# Reworking a minibinder against a nickel insertion protein, edit by edit

The target is pyridinium-3,5-bisthiocarboxylic acid mononucleotide nickel insertion protein from Paenibacillaceae; the sequence used here may be one domain of it.

Target sequence: MTFDHRVEHVDDDMLLLQANIDDMNPEFCSYVSDLLFAEGANDVYWIPIIMKKGRPGVMLNVLVHESAVQRMEDVIFRETTTLGLRYLHASVHRLGREFHAVDTPWGTIQVKAGFHQGKLVQFAPEFKECEAAAKMHGIALKQVYDEVRRAFLDSRERRN

Starting binder, 84 residues: MSIVEQIIERLDAEEIDRDDGALVLYRLPVKKAKSLVELLNELKLPEVVFERVGDTVYATVDIGYLSEGEVPVSFINGDSEFLQ

Predicted structure:
Amino acid sequence: MTFDHRVEHVDDDMLLLQANIDDMNPEFCSYVSDLLFAEGANDVYWIPIIMKKGRPGVMLNVLVHESAVQRMEDVIFRETTTLGLRYLHASVHRLGREFHAVDTPWGTIQVKAGFHQGKLVQFAPEFKECEAAAKMHGIALKQVYDEVRRAFLDSRERRN
Amino acid sequence: MSIVEQIIERLDAEEIDRDDGALVLYRLPVKKAKSLVELLNELKLPEVVFERVGDTVYATVDIGYLSEGEVPVSFINGDSEFLQ
């Protein structure tokens, strides 16, 4: 069953894959993350942990739809030092999401808006576009953010 | 490789955001975007919504809902004309 992920929904077919690792070169973490995202992971993150005998390590976490688990396993066993994975079942509640362009003195910037039960509850400017505008125009990144947020809220007020 | 992934790769679209809801936001210059409009009109892919803003095209792709298939040969040949 496919979802329109732009509409608020709950996906009950998600898994969180976890591995505790204390013997991998930490320079490889972003490379592994990139490969997992390319193979369809919904999210990848690393948690610093202390393992048995007081050894510092990392816990790899991969949130993925069950249909892509084998591709995650193939990457993890090939590219990390782990000898095993554990799996947790997850239900993921996703808000409705829309992207809206707003005009600023430094260019047009997209805003991601989140909707719960049809009501706007979150929004945020797209970081990459704000960063580019800040660098291009020599403006503090926080000033770009402030203007994008103001422009977005103004645009919503006019539509009411 | 899905239809959308073939097009994203062929057009060298820039990924500017991704979230755990399986939505990815891409952008590319308008002059590269003709193929996206033609593809939408012919294949009616529900997983892609695009918007033109000035000289930029944004594509919002639902990667949890990617259509399988081959990109039509006419679209592939048109890529060389589009990129010129």
């Amino acid at each position: 069953m496919t979802f329109d992920h732009r509409v608020e929904h709950v996906d009950d077919d998600m898994l969180l894959l976890q591995a505790n690792i204390d013997d991998m070169n930490p320079e490889f973490c972003s490379y592994v993350s990139d490969l997992l995202f390319a193979e369809g992971a919904n999210d990848v993150y690393w948690i610093p942990i202390i393992m048995k005998k007081g050894r510092p390590g990392v816990m790899l976490n991969v949130l993925v739809h069950e249909s892509a688990v084998q591709r995650m396993e193939d990457v993890i066993f090939r590219e990390t030092t782990t000898l095993g994975l554990r799996y947790l079942h997850a239900s993921v509640h996703r808000l409705g999401r829309e992207f809206h362009a707003v005009d600023t003195p430094w260019g047009t910037i997209q805003v991601k808006a989140g909707f719960h039960q049809g009501k706007l509850v979150q929004f945020a400017p797209e970081f990459k576009e704000c960063e580019a505008a800040a660098k291009m125009h020599g403006i503090a990144l926080k000033q770009v953010y402030d203007e994008v947020r103001r422009a977005f809220l103004d645009s919503r007020e006019r539509r009411n | 490789m899905s239809i959308v992934e073939q097009i994203i790769e062929r057009l060298d679209a820039e990924e500017i955001d991704r979230d755990d809801g399986a939505l990815v936001l891409y952008r590319l210059p308008v002059k590269k975007a003709k193929s996206l409009v033609e593809l939408l009109n012919e294949l009616k892919l529900p997983e892609v919504v695009f918007e033109r803003v000035g000289d930029t095209v944004y594509a919002t792709v639902d990667i949890g809902y990617l259509s399988e298939g081959e990109v039509p040969v006419s679209f592939i040949n048109g890529d060389s004309e589009f990129l010129q």

Every structure and every binding outcome below is a computer prediction; none of it has been measured in the lab.

## D20R/G21V/L23A

This variant changes three neighbors where a binder loop runs into strand 2: D20 becomes arginine, G21 valine and L23 alanine. It is expected to be a weaker binder, so the working design stays as it was. In that design, the backbone of D20 hydrogen-bonds to the target's N42 and R94, the backbone of G21 does the same with R97, and L23 packs against H5, R6 and R97. The prediction settles on no clear placement for the variant, so its new contacts can't be read. One likely cost is the smaller alanine, which offers less greasy surface than leucine, but the three edits can't be separated.

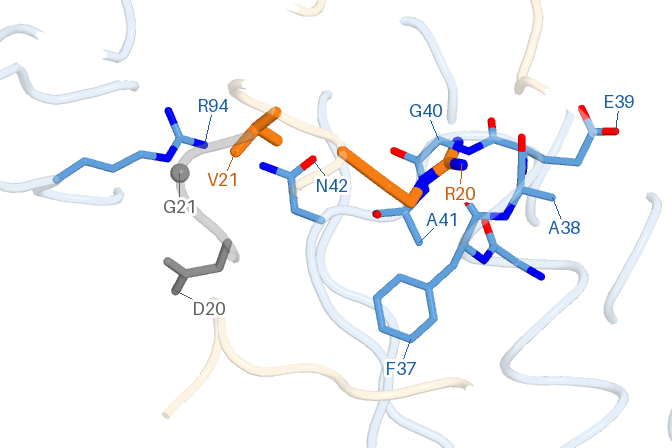
Binder edits D20R and G21V near target residues N42 and R94, with the old side chains in gray, the new ones in orange and the target in blue, laid onto the earlier design's pose. Throughout, dashed lines are the polar contacts of just the one model drawn; the text goes by what most predictions agree on, which may be fewer bonds.

## Y58L

Y58 sits on strand 4, and here it becomes leucine. Predicted affinity falls, and the tyrosine stays. Y58 lies against the target's Q110 and E129 and also hydrogen-bonds to E129. Leucine can still offer a greasy surface, but it has no hydroxyl, so that hydrogen bond cannot form. This is the probable reason for the drop, though the model is unsure how the variant would sit.

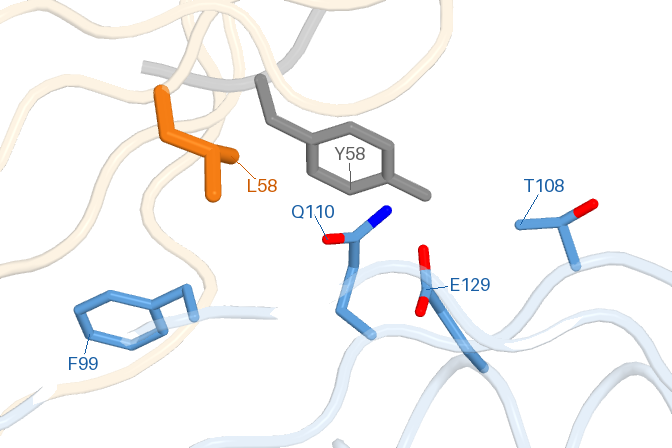
The Y58L edit beside target residues Q110 and E129.

## I16Q

The edit swaps the isoleucine at position 16, on strand 1, for glutamine. The variant underperforms in silico and is set aside. In the working design I16 rests on the target's K128 and E129, presumably against the carbon-rich stretches of those long side chains. Glutamine is polar and probably gives a poorer nonpolar contact there. No dependable pose emerges for the variant, so this rests on what the isoleucine was doing before.

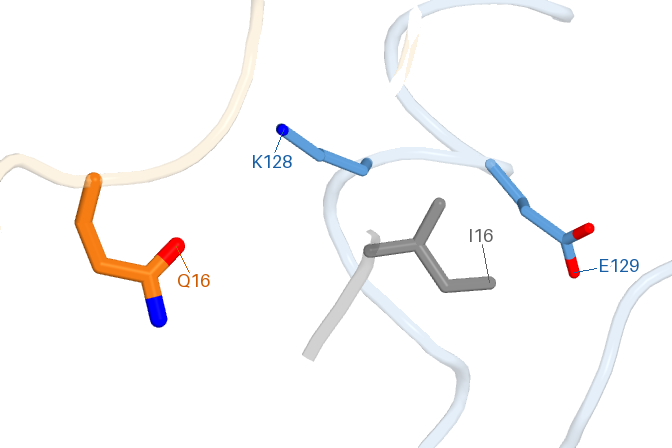
The I16Q edit beside target residues K128 and E129, laid onto the earlier design's pose.

## E14G/I16L/L23E/T60V

Four edits arrive together: E14G and I16L on strand 1, L23E on strand 2 and T60V on strand 4. The variant is expected to hurt binding, and none of the four is kept. E14 makes only light contact with K128, I16 rests on K128 and E129, L23 covers H5, R6 and R97, and T60 lies on F99. Glutamate might pair with the target's arginines, but it would also put a charge where leucine made nonpolar contact, a plausible cost. With no trustworthy placement to inspect, the blame can't be divided.

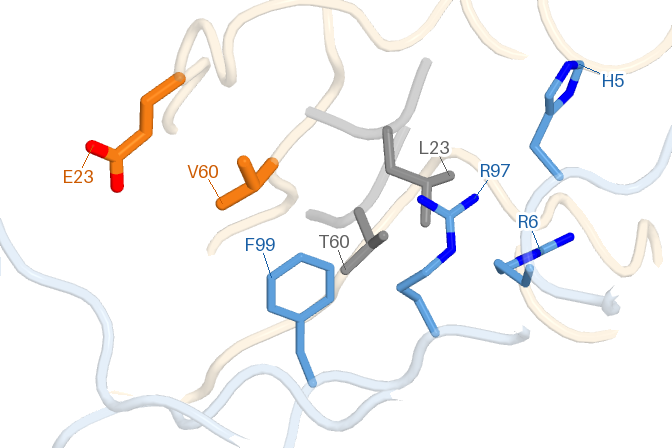
Edits L23E and T60V near target residues H5, R6, R97 and F99, laid onto the earlier design's pose.

## D19N

D19, near the end of strand 1, becomes asparagine, which is almost the same size but uncharged. Predicted affinity is lower, and the aspartate remains. D19 forms salt bridges with two positively charged target residues, R97 and K112. Asparagine can still hydrogen-bond, but it can't supply the negative charge, and that loss is the likeliest explanation. The model gives no firm picture of the variant's own contacts.

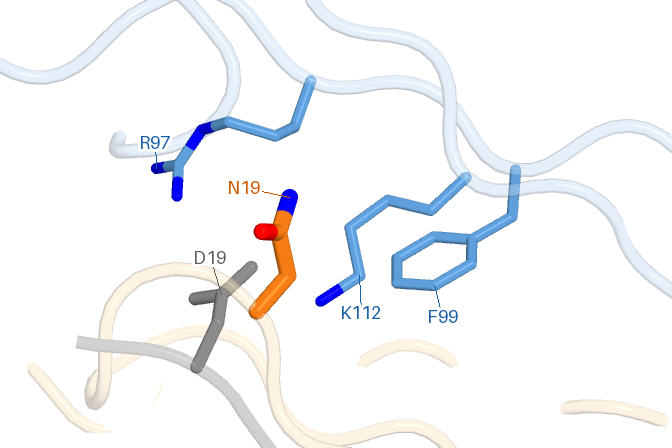
The D19N edit beside target residues R97 and K112, laid onto the earlier design's pose.

## L25V

In the middle of strand 2, L25 is trimmed to valine. The variant is expected to be a weaker binder, so leucine stays in the working design. L25 packs against the target's F99, Q110 and E126. Valine is just as nonpolar but one carbon shorter, so it probably fills this spot less well. The variant's predicted position is too uncertain to show what contact survives.

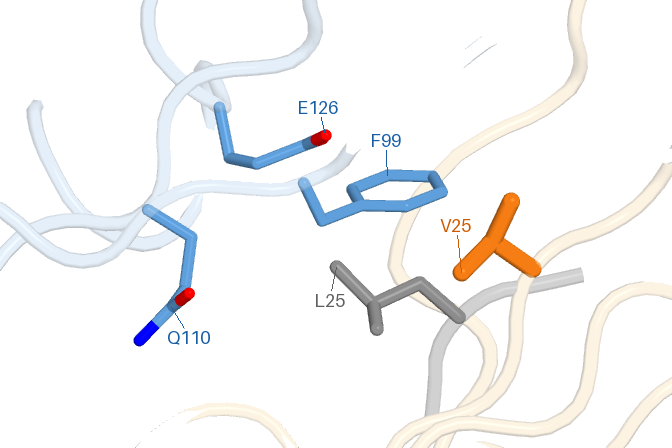
The L25V edit beside target residues F99, Q110 and E126.

## D20Y/A22S/V49T/D62N

This variant combines D20Y and A22S in the loop before strand 2 with V49T on strand 3 and D62N on strand 4. Predicted affinity is about level with the working design, which is left unchanged. Y20 only grazes N42, where D20 had backbone hydrogen bonds to N42 and R94 but also sat near the like-charged D43. S22 trades packing on H5 for a hydrogen bond to R97, and T49 still lightly touches R6. D62 had hydrogen bonds to H5 and a repulsive neighbor in D4; N62 makes only slight contact with F3, D4 and H5. L23 gains packing on F99. Gains and losses may simply offset one another.

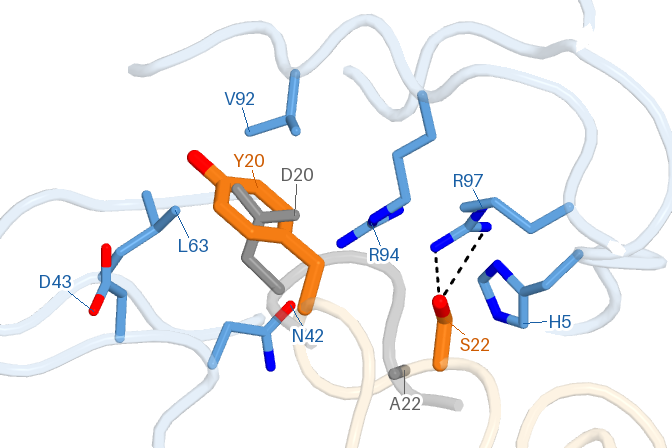
Edits D20Y and A22S near target residues H5, N42, D43 and R97.

## E14Q/I16R/G21W/D62L

The edits here are E14Q and I16R on strand 1, G21W in the following loop and D62L on strand 4. The variant underperforms in silico, and the working design carries on without them. I16 packs on K128 and E129, the backbone of G21 hydrogen-bonds to R97, and D62 hydrogen-bonds to H5. Leucine at 62 can't make that side-chain hydrogen bond, and tryptophan is far bulkier than glycine. Either could contribute, but the prediction neither separates the edits nor places the variant clearly.

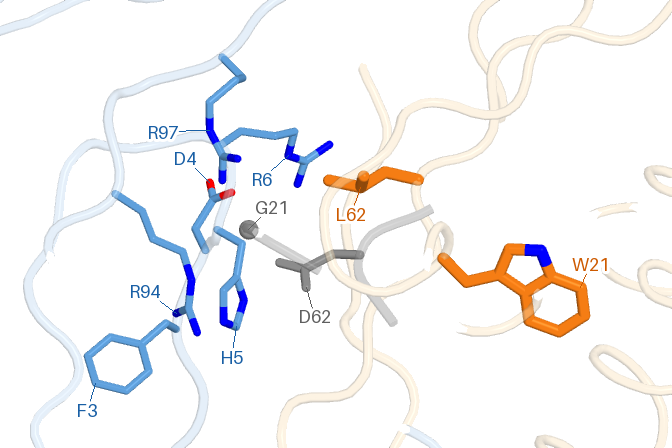
Edits D62L and G21W near target residues D4, H5 and R97, laid onto the earlier design's pose.

## D19R/L25A/V49I/E51L

D19R reverses a charge on strand 1, L25A shortens a side chain on strand 2, and V49I and E51L alter strand 3. Predicted affinity falls, and all four edits are dropped. D19 is the residue that pairs with the target's R97 and K112, so arginine would set positive charge against positive charge, a likely source of trouble. L25 packs on F99, Q110 and E126, while V49 and E51 have only light contacts, with R6 and with A101 and Q110. Their shares of the loss remain unknown.

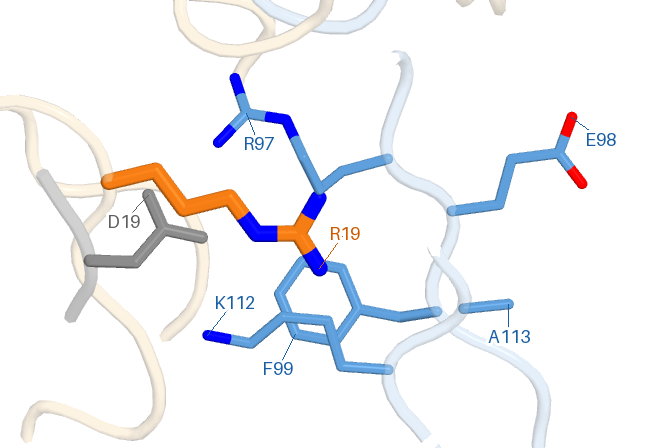
The D19R edit near target residues R97 and K112, laid onto the earlier design's pose.

## I16Y/G21V/L23M/E51A

This set puts tyrosine at I16, valine at G21, methionine at L23 and alanine at E51. It is expected to hurt binding, so the working design is again untouched. I16 rests on K128 and E129, L23 on H5, R6 and R97, and the backbone of G21 hydrogen-bonds to R97. Tyrosine and methionine both keep some nonpolar character, so lost greasiness alone is a poor explanation. Without a settled pose, the contacts don't reveal which edit matters.

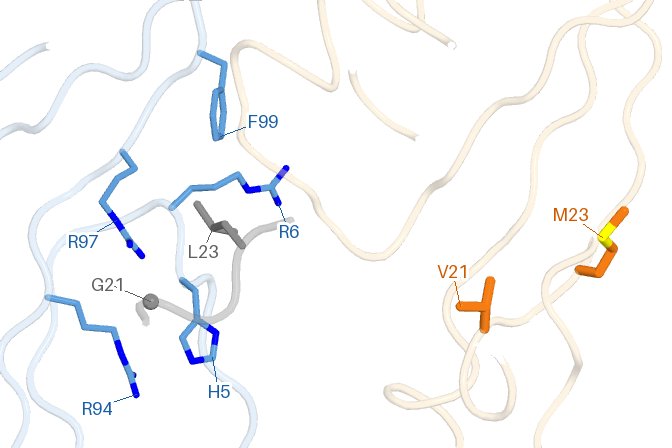
Edits L23M and G21V near target residues H5, R6, R94, R97 and F99, laid onto the earlier design's pose.

## P72K

A single edit on strand 5 replaces P72, which has no steady contact with the target, with lysine. The variant is expected to be a much stronger binder, and it becomes the working design. K72 forms a salt bridge with the target's D4, and this new pairing of opposite charges is the probable driver. The whole pose also shifts. S2 now packs on A38, and I3 on E39 and R71, while D20 moves away from the like-charged D43. In exchange, A22 loses H5 and L23 loses R6.

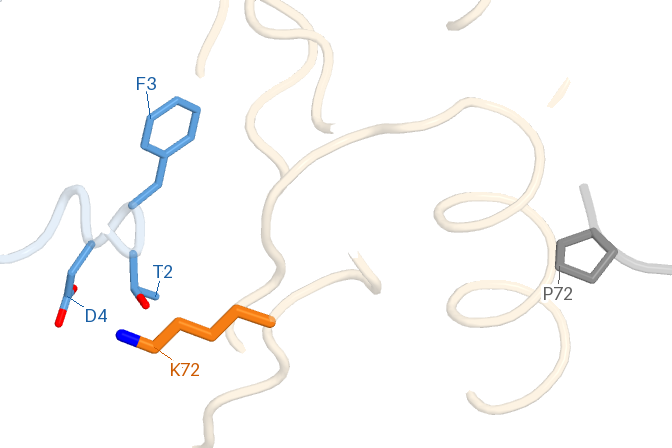
The P72K edit beside target residues F3 and D4, with the old binder laid onto the new pose.

## I16Y/L23Q/Y58N/I63Y

Working from the K72 design, this variant makes I16Y, L23Q and Y58N on strands 1, 2 and 4, plus I63Y in the loop after strand 4. Predicted affinity drops sharply, and nothing is carried forward. In the shifted pose I16 packs on E126 and E129, L23 on H5 and R97, and I63 on G40, while Y58 packs on Q110 and E129 and hydrogen-bonds to the latter. Asparagine is much smaller than tyrosine and has no aromatic ring, so it probably covers less of this surface. Even so, the large loss belongs to the group.

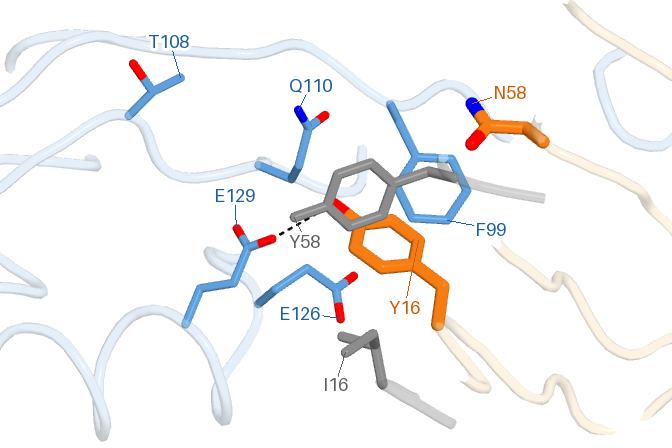
Edits I16Y and Y58N near target residues Q110, E126 and E129.

## I3Q/V53T/T60R/F75M

These edits are spread widely: I3Q on helix 1, V53T on strand 3, T60R on strand 4 and F75M on strand 5. The variant is expected to be a far weaker binder, and the K72 design stands. I3 packs on E39 and R71, V53 on T108, and T60 on H5 and F99, while F75 only brushes R6. Arginine at 60 is much larger than threonine and may not fit so close to the target. No reliable pose is available to test that, or to weigh it against the other three.

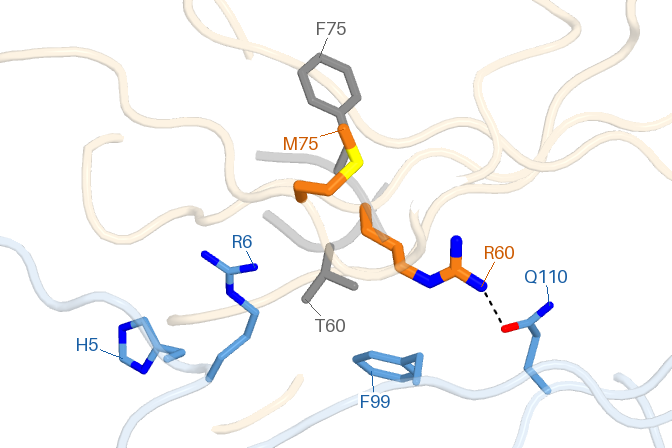
Edits T60R and F75M near target residues H5, R6, F99 and Q110.

## S2T/E68K/E70P

S2T adds a methyl group near the binder's start, while E68K and E70P change a loop that has no steady contact with the target. Predicted affinity is lower, and the trio is not adopted. T2 packs on A38 and E39 just as S2 did, and positions 68 and 70 still touch nothing steadily. The model even adds hydrogen bonds, from E51 to Q110 and from the backbone of I63 to R71. The contacts therefore don't explain the decline.

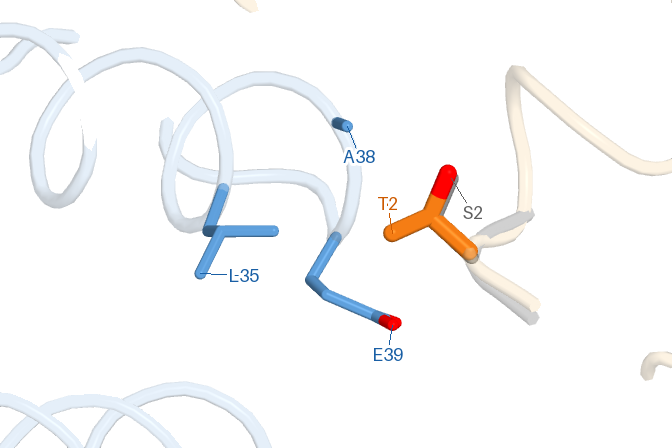
The S2T edit beside target residues A38 and E39, in the variant that also carries E68K and E70P.

## S2T/D20G/D62N

Here S2T is paired with D20G in the loop before strand 2 and D62N on strand 4. The variant outperforms the working design in silico, and all three edits are carried forward with K72. T2 keeps its packing on A38 and E39, G20 barely meets N42, and neither D62 nor N62 holds a steady contact. Elsewhere, D17 gains F99, Y58 gains A101, and the backbone of R18 hydrogen-bonds to K112. Against that, I16 loses E126, E51 loses H100 and V53 loses T108. This mixed exchange doesn't clearly account for the improvement.

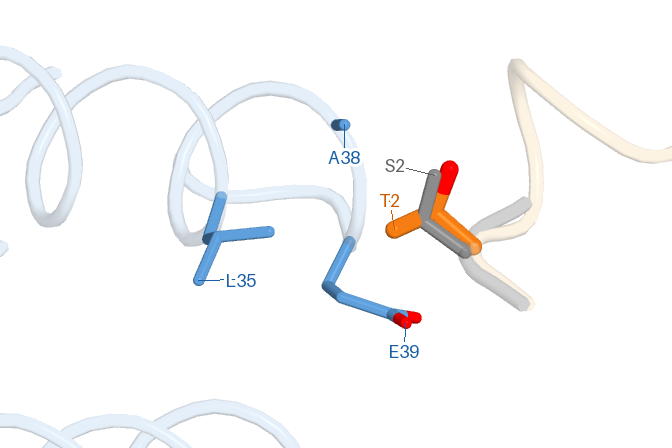
The S2T edit beside target residues A38 and E39, in the variant that also carries D20G and D62N.

## Y26F/E47L/E68K/I76V

The last variant makes Y26F on strand 2, E47L on strand 3, E68K in a loop and I76V near the binder's end. Predicted affinity rises, and all four edits join the working design. E47 hydrogen-bonded to H5 but sat close to the like-charged D4; L47 instead packs on F3 and D4. Relief from that repulsion is one plausible benefit. Positions 26 and 68 make no steady contact, and V76 touches F99 and H100 only lightly. E14 also gains a salt bridge with K128. The improvement can't be assigned to one edit.

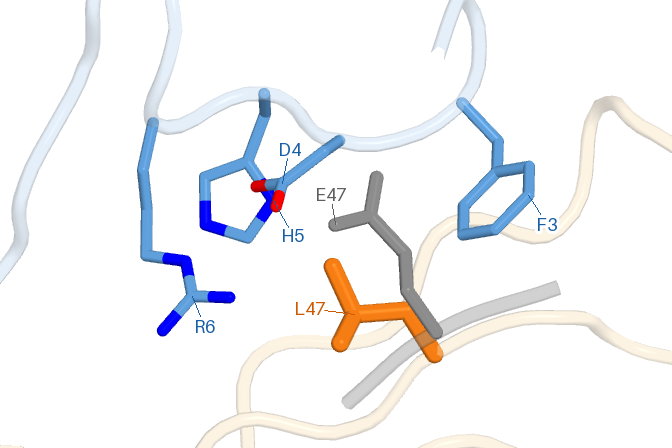
The E47L edit beside target residues F3, D4 and H5.

## The final design

This last variant is the best of the run, and its predicted affinity is far higher than the starting design's. It carries S2T, D20G, Y26F, E47L, D62N, E68K, P72K and I76V.

Final binder: MTIVEQIIERLDAEEIDRDGGALVLFRLPVKKAKSLVELLNELKLPLVVFERVGDTVYATVNIGYLSKGEVKVSFVNGDSEFLQ

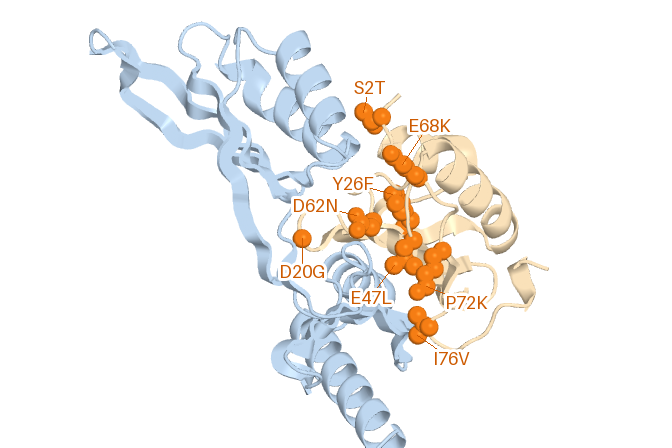
The whole final complex, with the target in pale blue, the binder in pale orange and the side chains that differ from the start as orange spheres.

## What this target wants from a binder

The clearest lessons come from edits tried alone. The predictions favor a positive charge at binder position 72, where lysine meets the target's D4. They favor a negative charge at 19, beside R97 and K112: neutral asparagine alone is predicted to weaken binding, and arginine does no better within a group.

On the neighboring strands, the predictions favor leucine at 25, against F99 and Q110, over the shorter valine. Tyrosine at 58 looks valuable for combining broad contact with a hydrogen bond to E129. Isoleucine at 16 is favored over glutamine, and groups containing leucine, arginine or tyrosine there also fall short.

Other positions keep their doubt, because their edits came in groups. Leucine at 23 looks worth keeping, since every set that replaced it lost ground, as did every set that replaced G21. Leucine at 47 is a reasonable choice near F3 and D4, where another negative charge risks repulsion. Position 20 seems not to need its aspartate, and asparagine is tolerated at 62. Threonine at 2 and lysine at 68 appear in both a weaker set and stronger ones, so neither can be judged alone; proline at 70 appears only in the weaker set and remains a suspect, not a proven fault.

Overall, the predictions favor matching charge at the edges, keeping well-sized nonpolar side chains on the central strands, and avoiding wholesale changes to residues that already hold the target.